Researcher: The target is a bacterial plasmid stabilization protein: MGLAELELHPEAVAEAKATREWYAERSPRAAARFVIELDGALGRIREFPDLWPSYLHGTRRCLLHHFPYQIVYRQLDDVIQVVAVAHCRRRPGYWRHR

The starting nanobody, numbered sequentially along its chain, is: QLQLVESGGGLVQPGGSLRLSCEASGFISSGDLTYWYRQAPGKQRELVALITLFGLEDYADSVKGRFTISRDNAKNTVYLQMNSLRPEDTAIYYCAKLQLRGSDDYEYWGKGTPVTVSS

How does it sit?

Modeller: All structures and outcomes here are computed, and none is confirmed by experiment. The nanobody lies against target helices. Its Leu33 in CDR1 and Leu98 and Leu100 in CDR3 gather around target Ile36. In CDR2, Thr52, Leu53 and Phe54 hydrogen-bond to target Asp39, the latter two through the backbone. Salt bridges join binder Asp58 to target Arg20, Lys64 to target Glu21, and Asp105 to target Arg29 and Arg33.

Researcher: Is the S103D mutant an improvement over the start?

Modeller: No, it is predicted to be on par. Ser103 in CDR3 only grazes target Arg33, and aspartate finds no stable contact despite its complementary charge. The start remains the current lead.

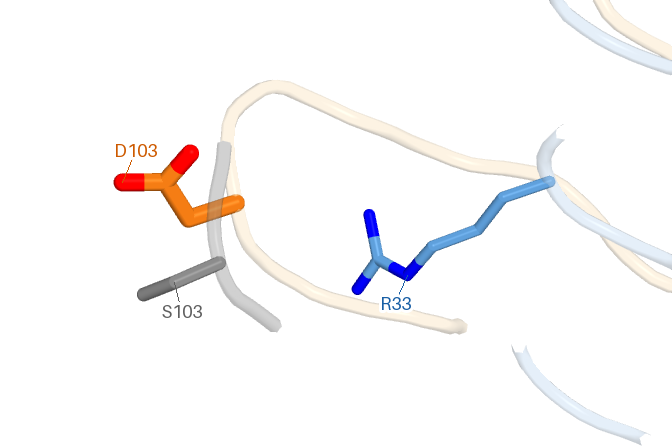
S103D with target Arg33, showing the old side chain in gray, the new in orange and the target in blue. These views use one predicted model apiece and draw its polar contacts as dashes; the text counts only contacts that most of the models share.

Researcher: Verdict on L50T?

Modeller: Neutral in the prediction, so it is not kept. Leu50 in CDR2 brushes target Arg20, whereas threonine hydrogen-bonds to it. The new bond may only repay the cost of taking polar groups out of water.

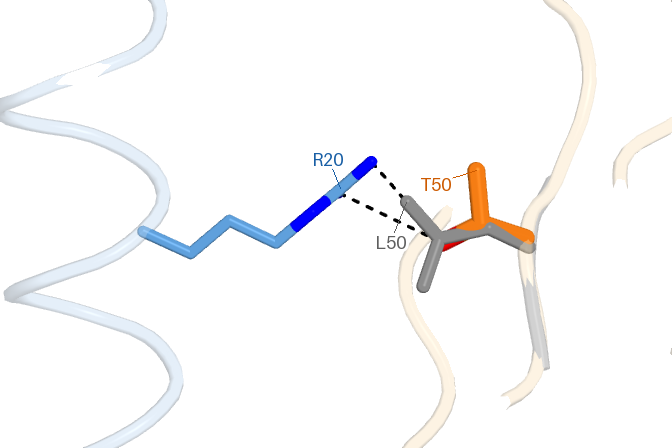
L50T with target Arg20.

Researcher: True or false: L33K+L53I would boost affinity.

Modeller: False; predicted affinity stays level, and the lead stands. Binder Leu33 rests against target Ala32, Val35 and Ile36, a hydrophobic patch that lysine leaves for a faint touch on Asp39. Binder position 53 trades its backbone hydrogen bond for packing against target Asp39 and Leu42. The pose differs, so this says little about whether the original arrangement needs Leu33.

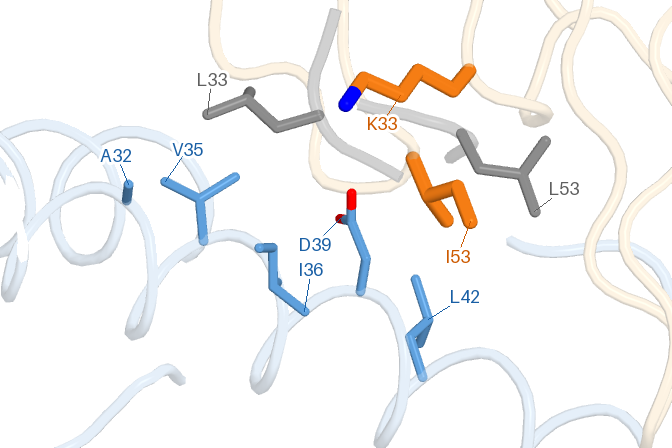
L33K+L53I with target Ala32, Val35, Ile36, Asp39 and Leu42.

Researcher: Would F54A be a step backward?

Modeller: Yes, predicted binding worsens. Binder Phe54 lies against target Leu42, Gly43 and Arg46, and alanine probably removes that packing without offering anything in return. The mutant has no reliable pose, so this remains an inference.

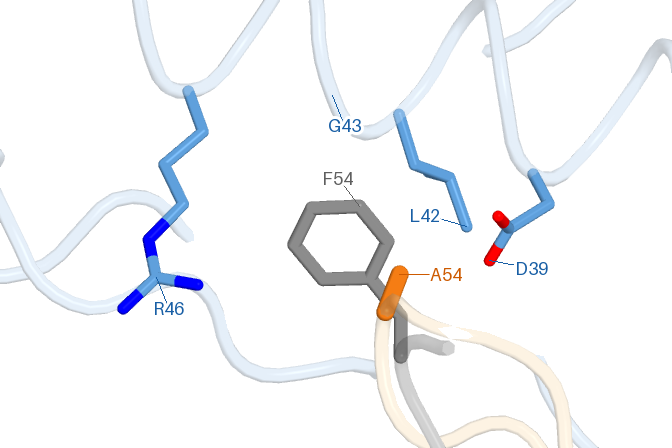
F54A with target Asp39, Leu42, Gly43 and Arg46.

Researcher: Is it correct to say that F54R outperforms the current lead?

Modeller: Correct, by a large predicted margin, and it becomes the current lead. Arg54 gives up the ring's contacts but keeps the backbone hydrogen bond to target Asp39, adding packing and a salt bridge there. That charge pairing plausibly drives the gain. Nearby contacts also rearrange: binder Asp58 and Tyr59 engage target Lys17, while binder Leu53 loses its hydrogen bond.

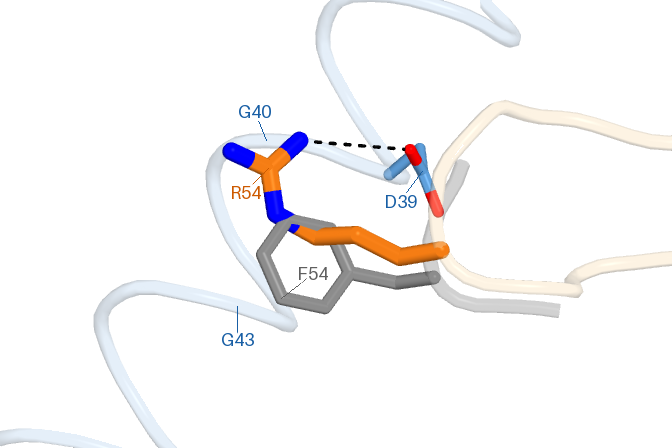
F54R with target Asp39, Gly40 and Gly43, the old binder laid onto the new pose.

Researcher: Following D32E+L100D, how does the binder compare?

Modeller: It is predicted to bind far worse. Binder position 32 skims target Ile36 with either acid. Binder Leu100 packs against target Arg33 and Ile36, which aspartate hardly reaches. Losing that nonpolar cover is the likelier cause, though neither mutation is seen alone.

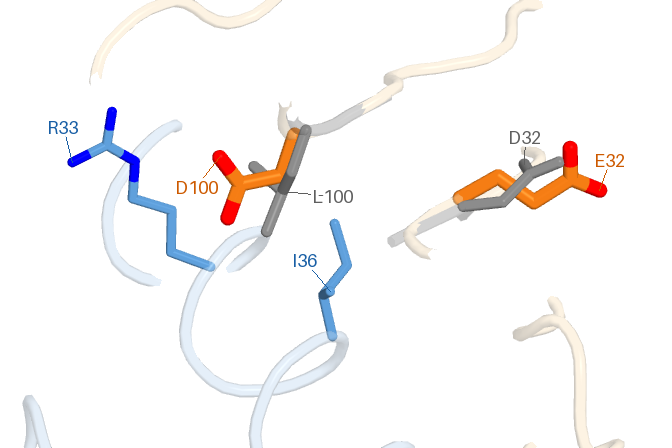
D32E+L100D with target Arg33 and Ile36.

Researcher: Is L53Y an improvement over the current lead?

Modeller: No, it is modelled as on par, and leucine stays. Both side chains make only glancing contact with target Asp39, so the ring adds no evident interaction.

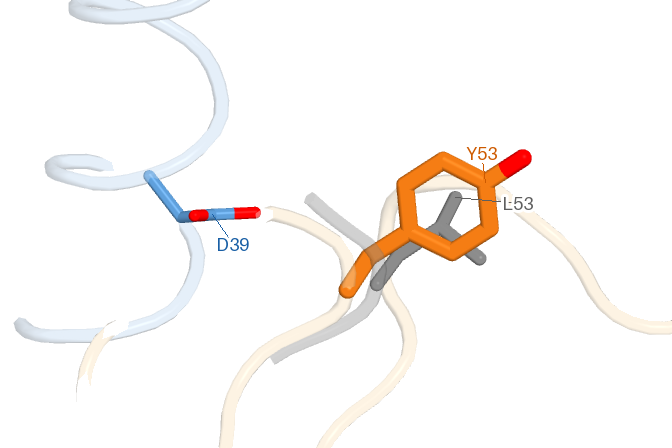
L53Y with target Asp39.

Researcher: Verdict on L56Y?

Modeller: Neutral, as computed, and not carried forward. Leu56 in CDR2 now rests on target Leu38, and tyrosine extends over Val35 and Asp39 on that helix too. A broader footprint does not necessarily rank higher.

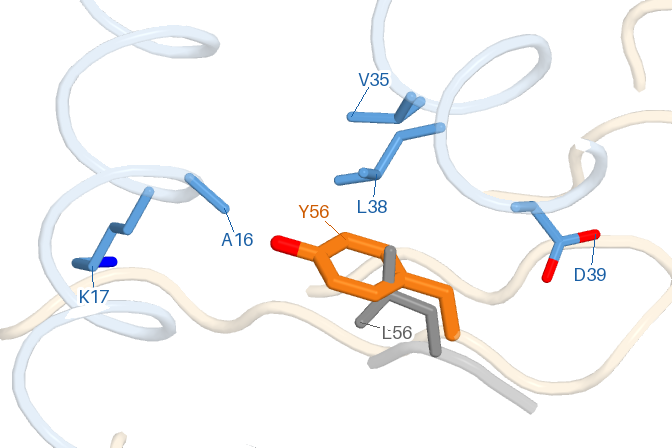
L56Y with target Ala16, Lys17, Val35, Leu38 and Asp39.

Researcher: True or false: T52K+G102Y would raise affinity.

Modeller: False; predicted affinity falls sharply. In the lead, Thr52 sits against target Asp39 and hydrogen-bonds to it, while Gly102 in CDR3 just reaches target Arg33. Lysine may be too long for its spot despite a favorable charge, or tyrosine may restrict the loop. Without a dependable pose for this double mutant, the cause stays open.

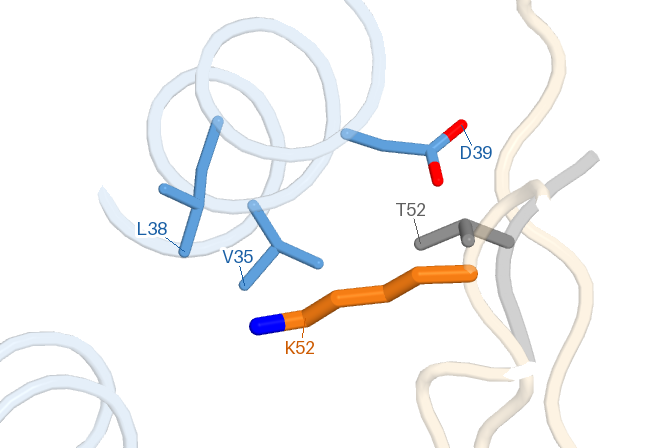
T52K with target Val35, Leu38 and Asp39, the mutant laid onto the earlier design's pose.

Researcher: Does L53D+D104S outperform the current lead?

Modeller: No, it is predicted to underperform badly. Binder position 53 still only brushes target Asp39, and binder position 104 loses a marginal contact with target Arg33. These small changes do not explain the drop. Charge might, since the pair puts an acid near an acid and removes one near an arginine.

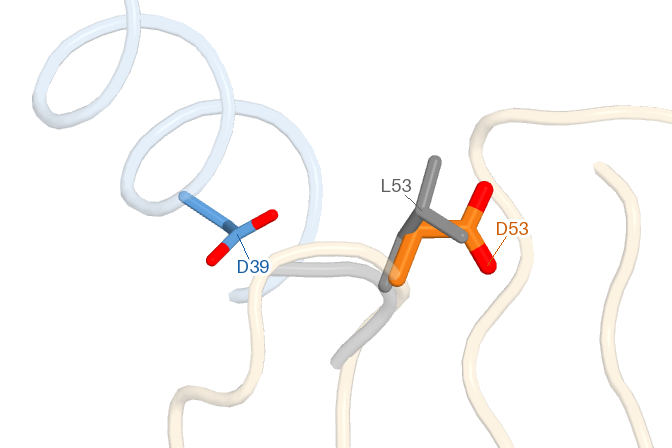
L53D with target Asp39.

Researcher: Following D32S+T52W, how does binding compare?

Modeller: It is expected to be far weaker. Binder position 32 loses its light touch on target Ile36. Trp52 spreads across target Ala16, Arg20, Val35, Leu38 and Asp39 but lacks threonine's hydrogen bond. The pose shifts, and binder Arg54 loses its backbone bond to target Asp39, as does binder Asp58 its salt bridge to target Lys17. The bulky ring may displace CDR2, although D32S could contribute.

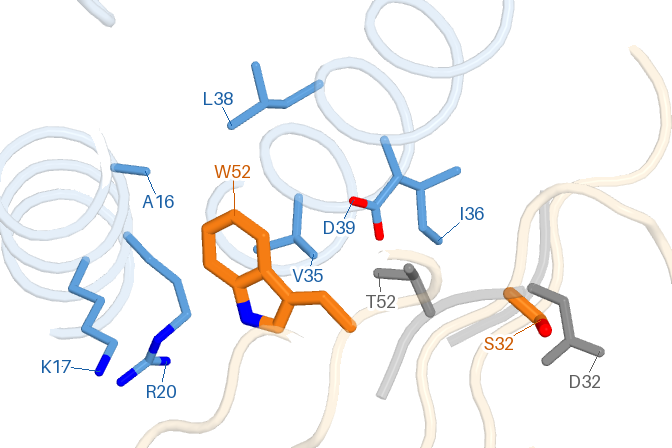
D32S+T52W with target residues including Lys17, Arg20, Ile36 and Asp39.

Researcher: Would G31R+E57T be a step backward?

Modeller: No, a predicted step forward, and both join F54R in the current lead. Neither original residue holds a stable contact. Arg31 in CDR1 comes near the like-charged target Arg33, Thr57 in CDR2 grazes target Lys17, and binder Lys64 also approaches that lysine. These contacts do not account for the gain.

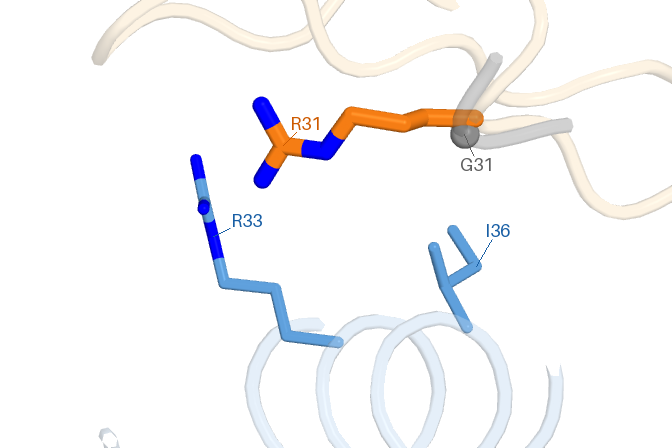
G31R with target Arg33 and Ile36.

Researcher: Is T52S+L98I an improvement?

Modeller: Yes, predicted binding improves, and both are kept. Ser52 retains the hydrogen bond and packing with target Asp39 while shedding threonine's contact with target Val35. Binder position 98 stays at the fringe of target Ala32 and Ile36. Elsewhere, binder Arg31 settles against target Ile36, and binder Asp105 gains a salt bridge to target Arg33. A smaller hydroxyl side chain may ease the fit, but the credit belongs to the pair.

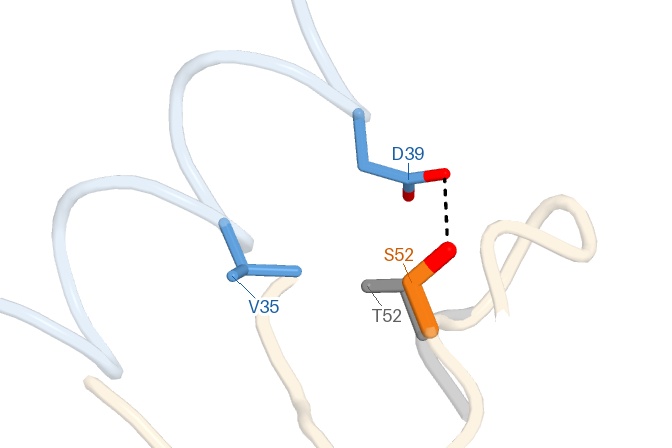
T52S with target Val35 and Asp39.

Researcher: Verdict on D58S?

Modeller: Detrimental in the prediction, so Asp58 stays. This CDR2 residue leans on target Lys17 and forms a salt bridge with target Arg20, while serine scarcely reaches either. Attraction to these basic residues apparently outweighs repulsion from the nearby target Glu21.

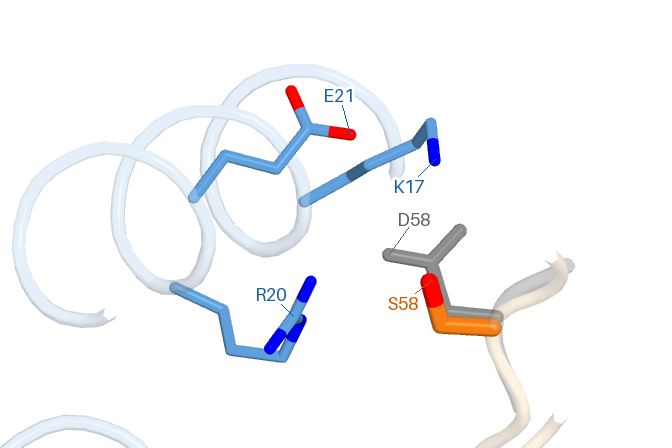
D58S with target Lys17, Arg20 and Glu21.

Researcher: True or false: L53Y would boost the affinity of the present lead.

Modeller: True, predicted affinity rises, and this mutant becomes the current lead. Tyrosine, like leucine, only skims target Asp39, and the contacts just gained by binder Arg31 and Asp105 disappear, so the contacts leave the gain unexplained. The same mutation is neutral on the earlier lead, suggesting that its effect depends on the surrounding sequence.

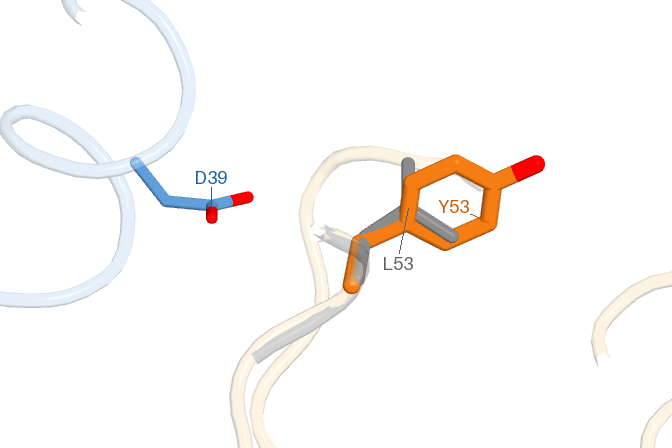
L53Y with target Asp39.

Researcher: Is it correct to say that S30R outperforms the current lead?

Modeller: No, computed performance is on par, and serine stays. Ser30 in CDR1 lightly touches target Asp39, but arginine finds no lasting partner. Binder Arg31 regains its packing against target Ile36 without evident benefit.

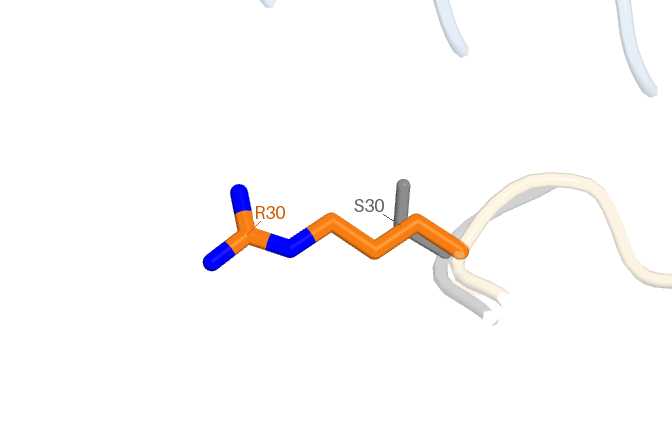
S30R, with no target residue close enough to be drawn.

Researcher: Which design ranks best overall?

Modeller: The one carrying G31R+T52S+L53Y+F54R+E57T+L98I, which has a confidently modelled interface and is predicted to bind far better than the start: QLQLVESGGGLVQPGGSLRLSCEASGFISSRDLTYWYRQAPGKQRELVALISYRGLTDYADSVKGRFTISRDNAKNTVYLQMNSLRPEDTAIYYCAKIQLRGSDDYEYWGKGTPVTVSS

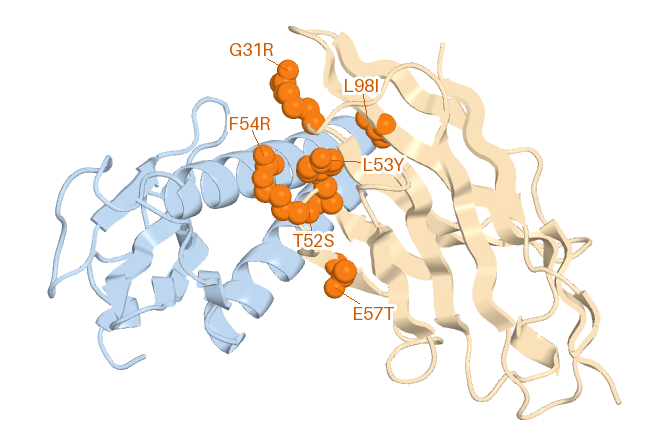
The final complex, with the target pale blue, the binder pale orange and side chains that differ from the start as orange spheres.

Researcher: What does this target want from a binder?

Modeller: The predictions favor a CDR2 built around target Asp39, with a small hydroxyl side chain at binder position 52 and arginine at 54, the clearest single gain. They also favor an acid at 58 facing target Lys17 and Arg20. In the best design, binder Leu33 and Leu100 cover the patch around target Ile36, Leu56 meets target Leu38 and Leu42, and Asp105 pairs with target Arg29. Tyrosine at binder position 53 helps only in the later background.

They disfavor alanine at binder position 54 and serine at 58. Long or bulky residues at 52 and aspartate at 53 or 100 also look best avoided, although that evidence comes only from paired mutations.